Mutations in a nanobody designed against a DUF2188 protein

The target was a DUF2188 domain-containing protein from Micrococcales, or possibly one domain of it.

Target sequence: MTVVRPRWQWRLVGDDGEAVDRPGSPVFLVRFDAEQWLGEHWRALAGQGVRHAVLQHDGRDLPPEIELPTV

Starting nanobody (VHH), numbered sequentially along the chain: DVQLVESGGGLVQAGGSLRLSCAASGFPFSTGWMYWGRQAPGKGREWVSGITHNSVLKAYASSVKGRFTISRDNAKNTLYLQMNNLKPEDTALYYCARYFSEDGEDIEYWGQGTQVTVSS

Backbone model:
């Protein structure tokens, strides 16, 4: 039986609903690390036009989305 | 021991308000994100809101945005959810939750929950 390792990442979205993927989110093995990453990097992401971040687990969005303040 | 103890639930008429509290102990509360989730009878768990360690970033489900406010008091190790303009569809068991990383594995803790019942 193959055990699939969890894959956590952020879907980063701008004001107009377009994806912002330059650079995109890293892939994390644990949710805690994804949380810490967003908390650490949100200002840079907001400066690149990111307004919302949606946590994904194995490619599925996990609401609710996080709103990033404008910078 | 990690403990999360929710309180403040009850029976309320539609349009009413409740404030939920989650008292945390047994871990460094101020170092991580905290969440509120809920589970209505016969349904899966739904995440409601989340907040970063320093309250800078907050998240809300679309169904509660504008009505619910998450907050935390790190000095008291307490998480809050202010729920305004309550609707019958908000009826659920509400629980707070926290994630940890241990030995490269996620650990999820959540409390027993506090029941919120909104009558029409």
């Amino acid at each position: 039986m193959t055990v699939v390792r969890p894959r956590w990442q952020w879907r980063l979205v701008g004001d107009d609903g377009e994806a912002v993927d330059r650079p995109g989110s890293p892939v994390f093995l644990v949710r805690f690390d994804a949380e810490q990453w967003l908390g650490e990097h949100w200002r840079a992401l907001a400066g690149q036009g990111v307004r919302h971040a949606v946590l994904q687990h194995d490619g599925r969005d996990l609401p609710p989305e996080i709103e990033l303040p404008t910078v | 021991d990690v403990q999360l103890v929710e309180s403040g639930g009850g029976l309320v008429q539609a349009g009413g308000s409740l404030r939920l509290s989650c008292a945390a102990s047994g871990f460094p509360f101020s170092t991580g994100w905290m969440y509120w989730g809920r589970q209505a009878p016969g349904k899966g768990r739904e995440w409601v809101s989340g907040i970063t360690h320093n309250s800078v970033l907050k998240a809300y489900a679309s169904s509660v945005k504008g009505r619910f406010t998450i907050s935390r008091d790190n000095a008291k190790n307490t998480l809050y959810l202010q729920m305004n303009n309550l609707k019958p569809e908000d009826t659920a068991l509400y629980y707070c939750a926290r994630y940890f990383s241990e030995d490269g594995e996620d650990i999820e803790y959540w409390g027993q929950g506090t029941q919120v019942t909104v009558s029409s």

All structures and outcomes described here came from computational predictions, and no affinity was measured.

Round 1 tested L57K in CDR2, where the leucine lay against target L38, W42, I66 and P69. Predicted affinity decreased sharply relative to the parent, the best design so far. The variant could not be placed reliably on the target, probably because a charged amine was poorly suited to this hydrophobic patch.

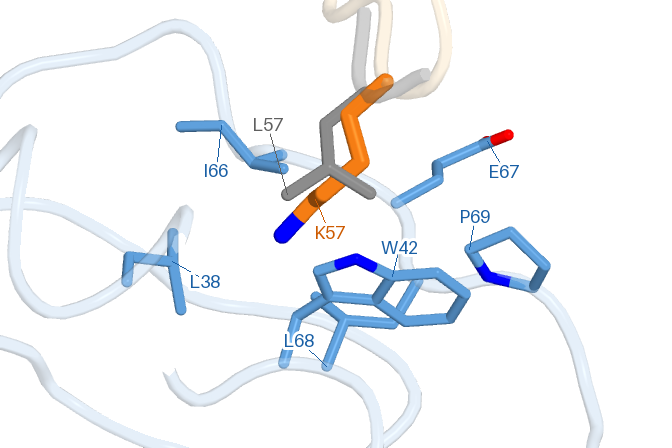
L57K is overlaid on the parent's pose near target L38, W42, I66 and P69, with the old side chain gray, the new one orange and target residues blue. Throughout, dashed lines are the polar contacts of just the one model drawn; only those that persist from model to model count as bonds in the text.

Round 2 made V56I at the neighboring CDR2 position, which touched target W42. The predicted effect was neutral, and valine was retained. Isoleucine met the same tryptophan, so its extra carbon apparently added little.

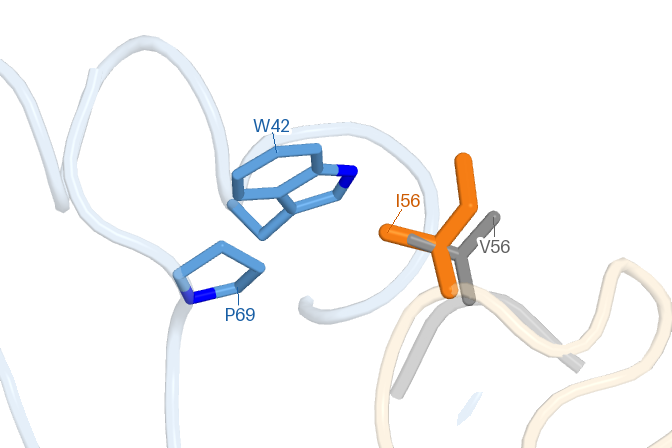
V56I is shown with target W42 and P69.

In round 3, Y35F/L57W changed the CDR2 leucine together with a CDR1 tyrosine that contacted and hydrogen-bonded to target R31 and E35. By the model, the variant was far less likely to bind. No dependable complex emerged. Phenylalanine lacks the bonding hydroxyl and tryptophan may have crowded the hydrophobic patch, but the two effects could not be separated.

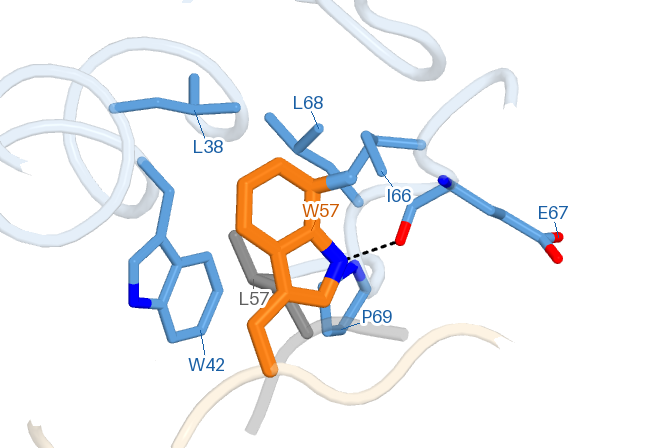
L57W is shown among target L38, W42 and I66 to P69.

Round 4 combined Y35A/G104Y, replacing the same tyrosine and a CDR3 glycine that grazed target V30. The pair was expected to reduce affinity greatly. Its binding geometry was unresolved. Losing the tyrosine's ring and hydrogen bonds was a plausible cause, although added bulk in CDR3 could also have contributed.

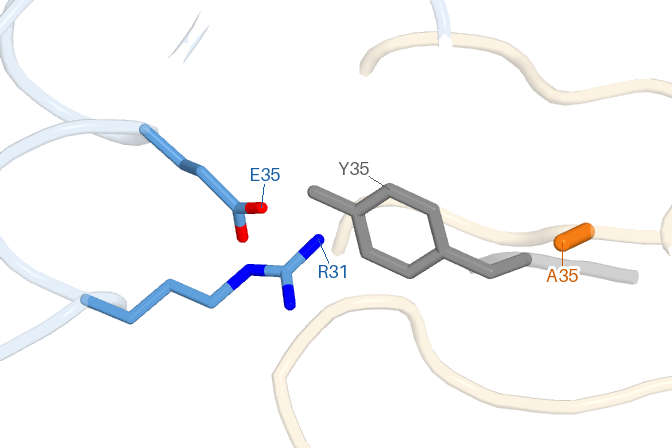
Y35A is shown with target R31 and E35.

Round 5 introduced F100E/D103G in CDR3. The phenylalanine had only brushed target F32, and the aspartate had no consistent partner. Predicted affinity increased, and the double mutant became the parent. The contacts did not explain the gain, since binder E100 still only skimmed target F32 and G103 made no lasting contact. A change in loop conformation was possible, but neither mutation could be credited alone.

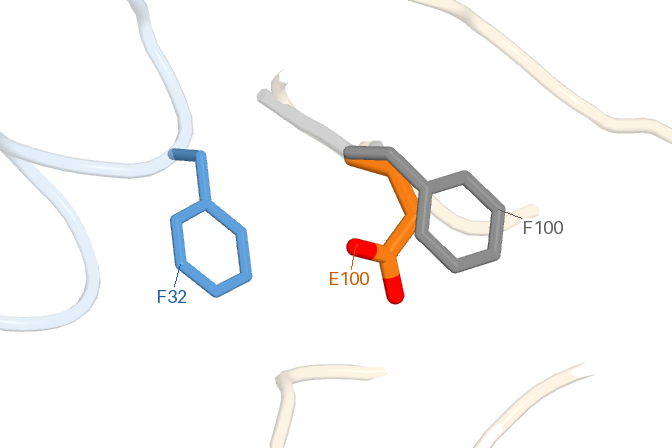
F100E is shown beside target F32.

In round 6, T52N replaced a CDR2 threonine that had no stable contact with the target. The variant was superior by the score and was carried forward. The asparagine barely reached target G39, but binder K58 gained a backbone-to-backbone hydrogen bond with target E67, a strand residue. Meanwhile, binder W33 lost contact with target W10 and L38, and binder L57 with target I66. The benefit may have been indirect, with CDR2 settling into better alignment along the target strand.

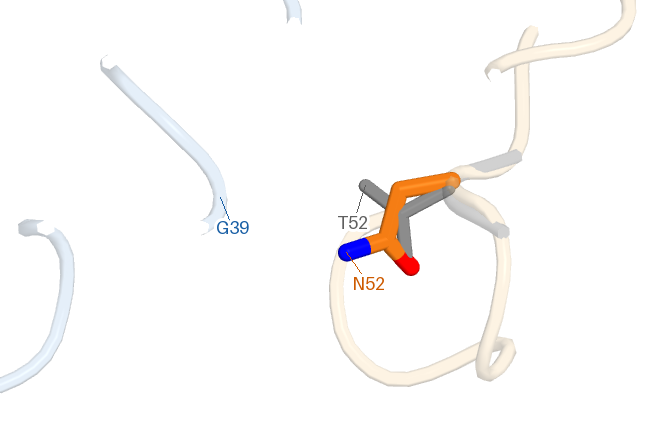
T52N is shown near target G39.

Round 7 tested G32S at a CDR1 glycine in marginal contact with target Q36. The predicted effect was negative, and the mutation was dropped. Serine found no regular partner, although binder L57 picked up target I66 and L68. These contacts did not account for the decline; the loop may have needed the backbone freedom of glycine.

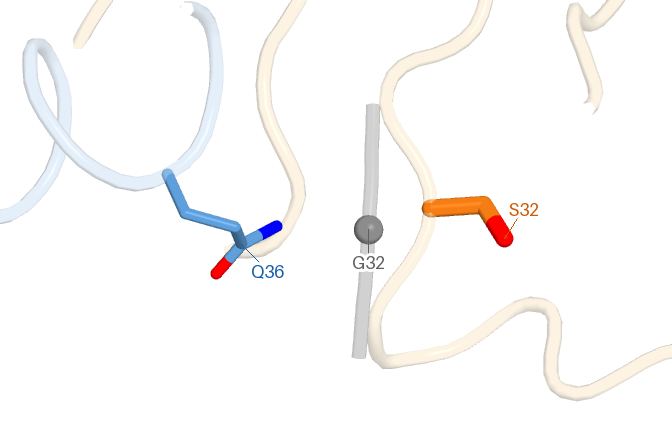
G32S is shown near target Q36.

Round 8 made L57P, at a leucine that in this parent rested on target L38 and W42. Predicted affinity was essentially unchanged, and leucine stayed. Proline contacted target W42, I66 and L68. The backbone of binder V56 gained a hydrogen bond to target W42 and binder Y99 met target E35, while binder Y35 lost its bond to target R31. The compact nonpolar ring apparently suited the patch, with gains and losses roughly balancing.

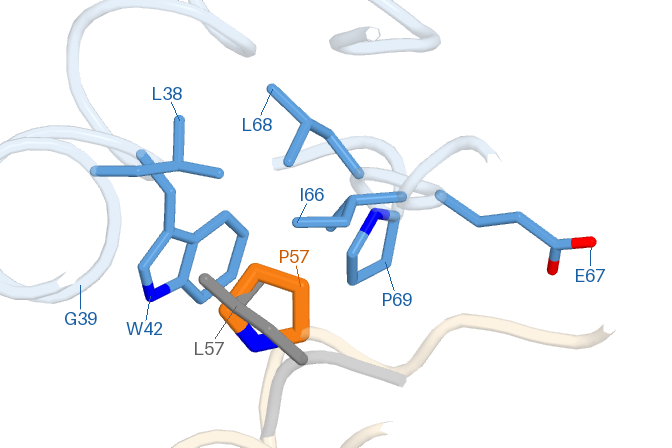
L57P is shown among target L38, W42, I66 and L68.

In round 9, W33M replaced a CDR1 tryptophan that lay against target E35 and I66 and hydrogen-bonded to the E35 backbone. The mutation was expected to enhance affinity and entered the parent. Methionine kept both packing partners without that bond. The backbone of binder T31 now bonded to target Q36, and binder L57 gained target I66 and L68, whereas packing was lost between binder S101 and target F32 and between binder D106 and target R31. A slimmer, flexible side chain may have let CDR1 and CDR2 sit closer to the target.

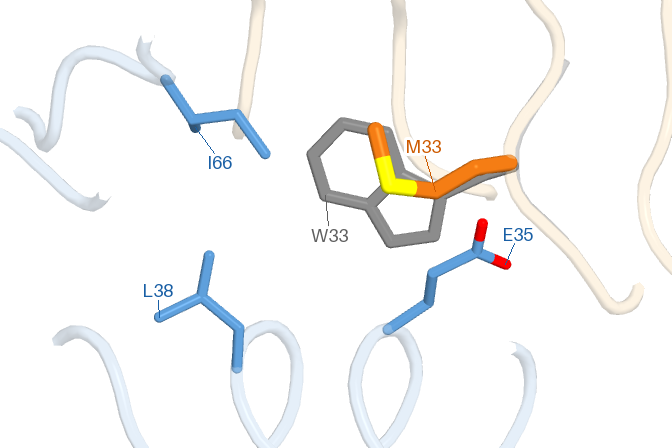
W33M is shown with target E35, L38 and I66.

Round 10 tested L57F/D106R. The leucine now touched target L38, W42, I66 and L68, while the CDR3 aspartate contacted target W8 and V30 and hydrogen-bonded to W8 and the R31 backbone. The variant was markedly inferior by the score. It had no well-defined position on the target. Arginine cannot accept hydrogen bonds as a carboxylate does, and phenylalanine may have been too bulky, so either could have been responsible.

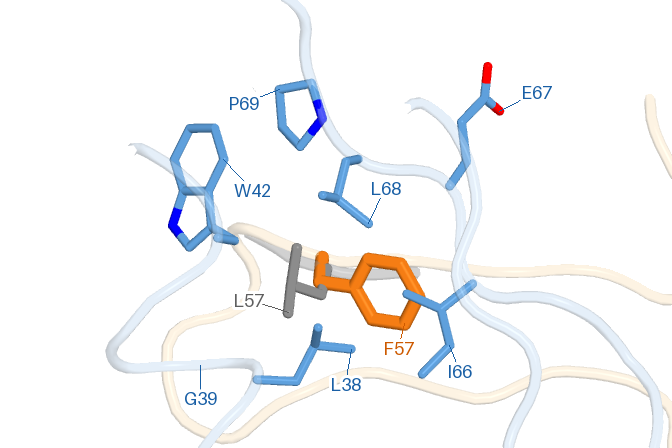
L57F is overlaid on the parent's pose beside target L38, W42, I66 and L68.

Round 11 paired L57D/G104A, altering the same leucine and the glycine at the edge of target V30. Predicted affinity decreased steeply. No reliable complex was obtained. The cost of burying a carboxylate among hydrophobic residues seemed the likelier cause, though the alanine was not tested alone.

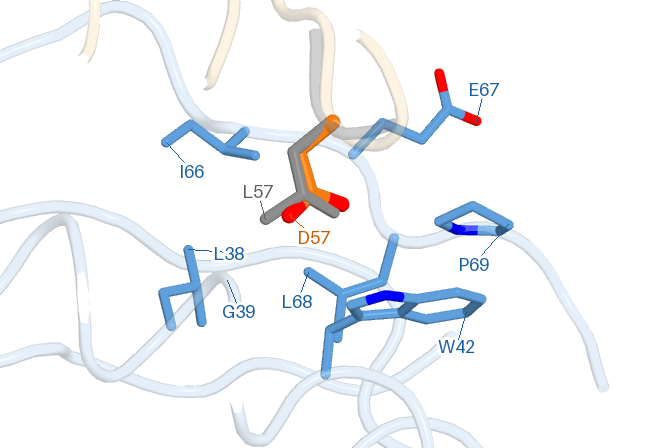
L57D is superimposed on the parent's pose near target L38, W42, I66 and L68.

In round 12, Y99N shortened a CDR3 side chain that both leaned on and hydrogen-bonded to target R31. By the model, the variant was about as likely to bind as the parent, which was kept. Asparagine still touched the arginine but made no hydrogen bond, and binder S101 lost contact with target V30. Neither lost interaction appeared essential.

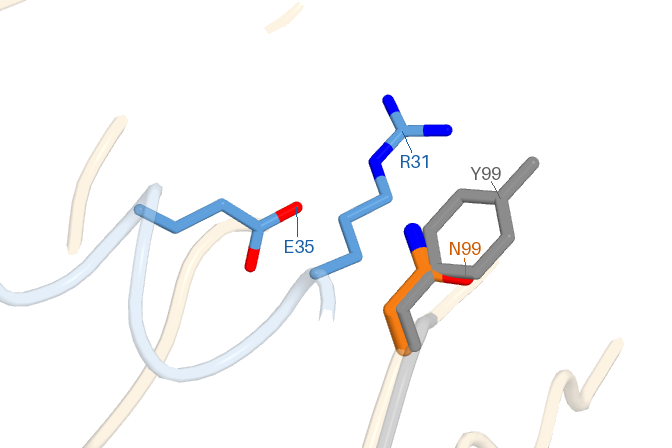
Y99N is shown with target R31 and E35.

Round 13 made G104H at the glycine that lightly touched target V30. The predicted effect was negligible, and the parent stood. Histidine reached target L29, suggesting that there was room beside this target loop but little to gain by filling it.

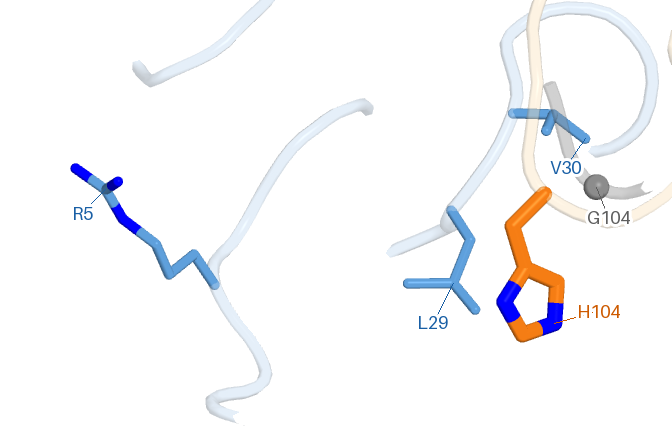
G104H is shown near target R5, L29 and V30.

Round 14 tested D106I, replacing the aspartate that bonded to target W8 and the R31 backbone and lay against V30. This mutation was expected to reduce affinity severely. The model found no convincing arrangement for the complex. Isoleucine offers no side-chain acceptor for an indole or backbone NH, so the result suggested that the aspartate's polar bonds anchored CDR3.

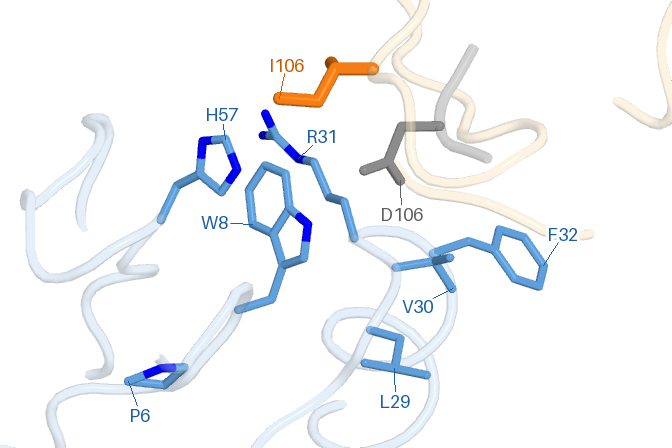
D106I is shown among target W8, V30, R31 and their neighbors.

In round 15, L57I/K58N changed the leucine on the hydrophobic patch and the adjacent lysine, whose backbone paired with that of target E67. The predicted effect was strongly negative. Isoleucine kept target L38, W42 and I66 but lost L68, and asparagine only grazed target I66 and E67, without the backbone bond. Branching near the backbone at position 57, or altered backbone preferences at 58, may have pulled the segment away from the target strand.

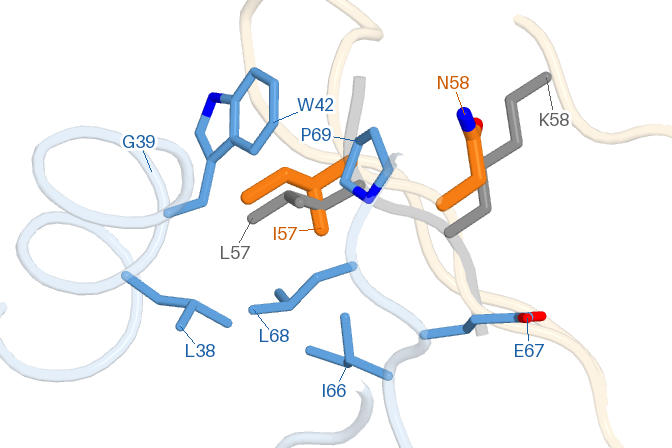
L57I/K58N is shown with target L38, W42 and I66 to P69.

Round 16 made E105L at a CDR3 glutamate in slight contact with target V30. The variant was equivalent by the score and was not adopted. Leucine engaged the valine no more closely, consistent with a peripheral position where charge mattered little.

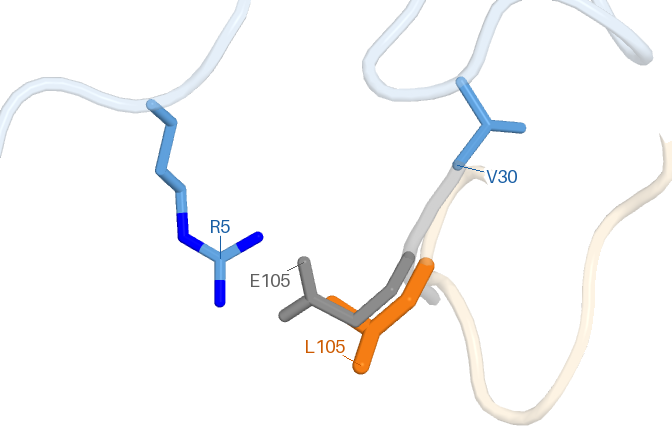
E105L is shown near target R5 and V30.

Round 17 tested L57A, truncating the side chain that touched target L38, W42, I66 and L68. Binding was much less likely, by the model. The variant could not be positioned with confidence. Because alanine adds neither charge nor bulk, the likely cause was too little nonpolar surface to cover the patch, which leucine and proline had both supplied.

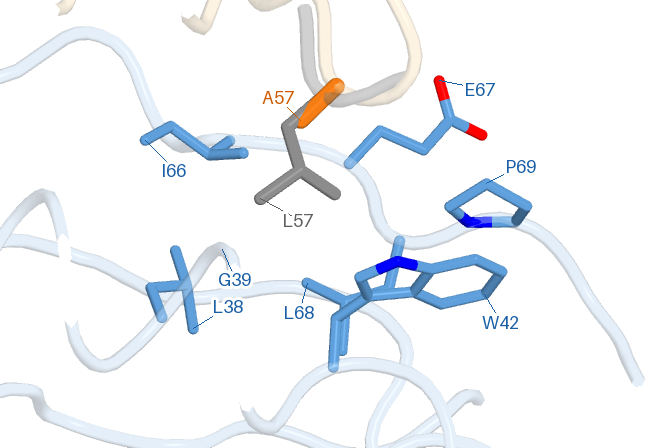
L57A is overlaid on the parent's pose among target L38, W42, I66 and L68.

In round 18, T31F/K58H replaced two binder residues that hydrogen-bonded through their backbones, to target Q36 and E67 respectively. Predicted affinity decreased, and the parent was retained. Both bonds persisted, and binder D106 regained packing against target R31, so the contacts left the decline unexplained. It could not be assigned to either mutation.

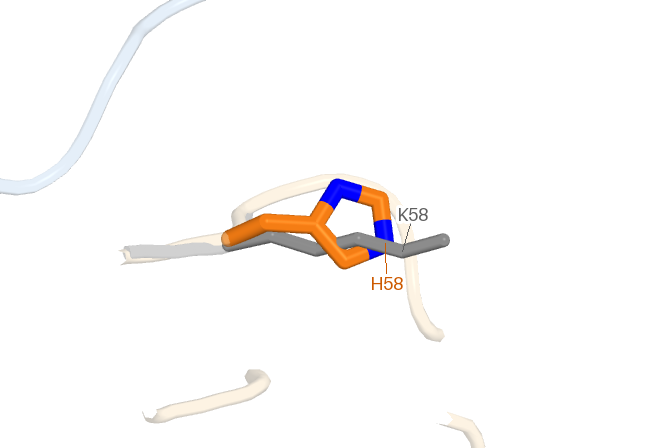
K58H is shown with no target residue close enough to be drawn.

Round 19 introduced G104L at the glycine bordering target V30. Predicted affinity stayed about level, and glycine was kept. Like histidine, leucine rested on target L29, a contact that again seemed to contribute little.

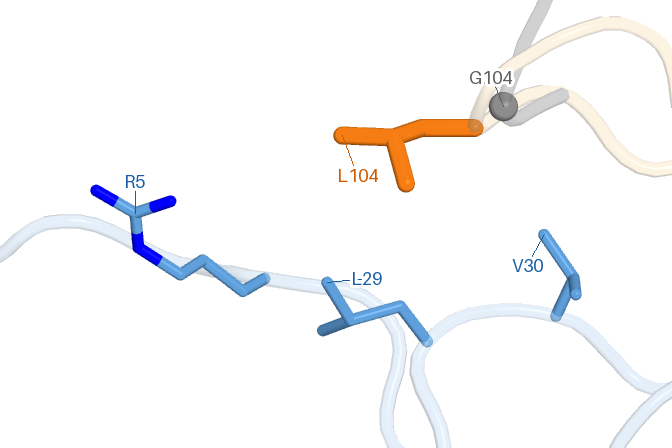
G104L is shown beside target R5, L29 and V30.

The best design overall was the parent established in round 9, carrying W33M/T52N/F100E/D103G. It was far superior to the starting nanobody by the score, and its interface was predicted with confidence.

Final sequence: DVQLVESGGGLVQAGGSLRLSCAASGFPFSTGMMYWGRQAPGKGREWVSGINHNSVLKAYASSVKGRFTISRDNAKNTLYLQMNNLKPEDTALYYCARYESEGGEDIEYWGQGTQVTVSS

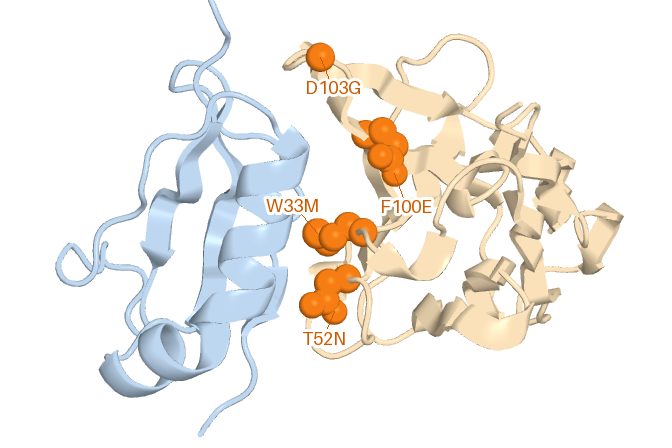
The whole final complex is shown with the target pale blue, the binder pale orange and the side chains that differ from the start as orange spheres.

Taken together, the predictions favored a binder with a hydrophobic anchor and a polar one. Binder position 57 needed a moderately sized nonpolar side chain against target L38, W42, I66 and L68, with leucine and proline performing similarly. Binder position 106 favored aspartate, bonded to target W8 and the R31 backbone. Binder Y35, bonded to target R31 and E35, also appeared worth preserving, although it was never mutated alone. Around these, the model preferred methionine to tryptophan at binder position 33, asparagine to threonine at 52 and glycine to serine at 32, along with the F100E/D103G pair. Backbone hydrogen bonds from binder T31 and K58 to target Q36 and E67 accompanied predicted gains.

The predictions argued most clearly against lysine or alanine at binder position 57 and isoleucine at 106. Aspartate, isoleucine or aromatic residues at 57, arginine at 106, and replacements of binder T31 or K58 were disfavored too, but were seen only in combinations. Binder positions 56, 99, 104 and 105 tolerated the single mutations tried, with no predicted gain in affinity.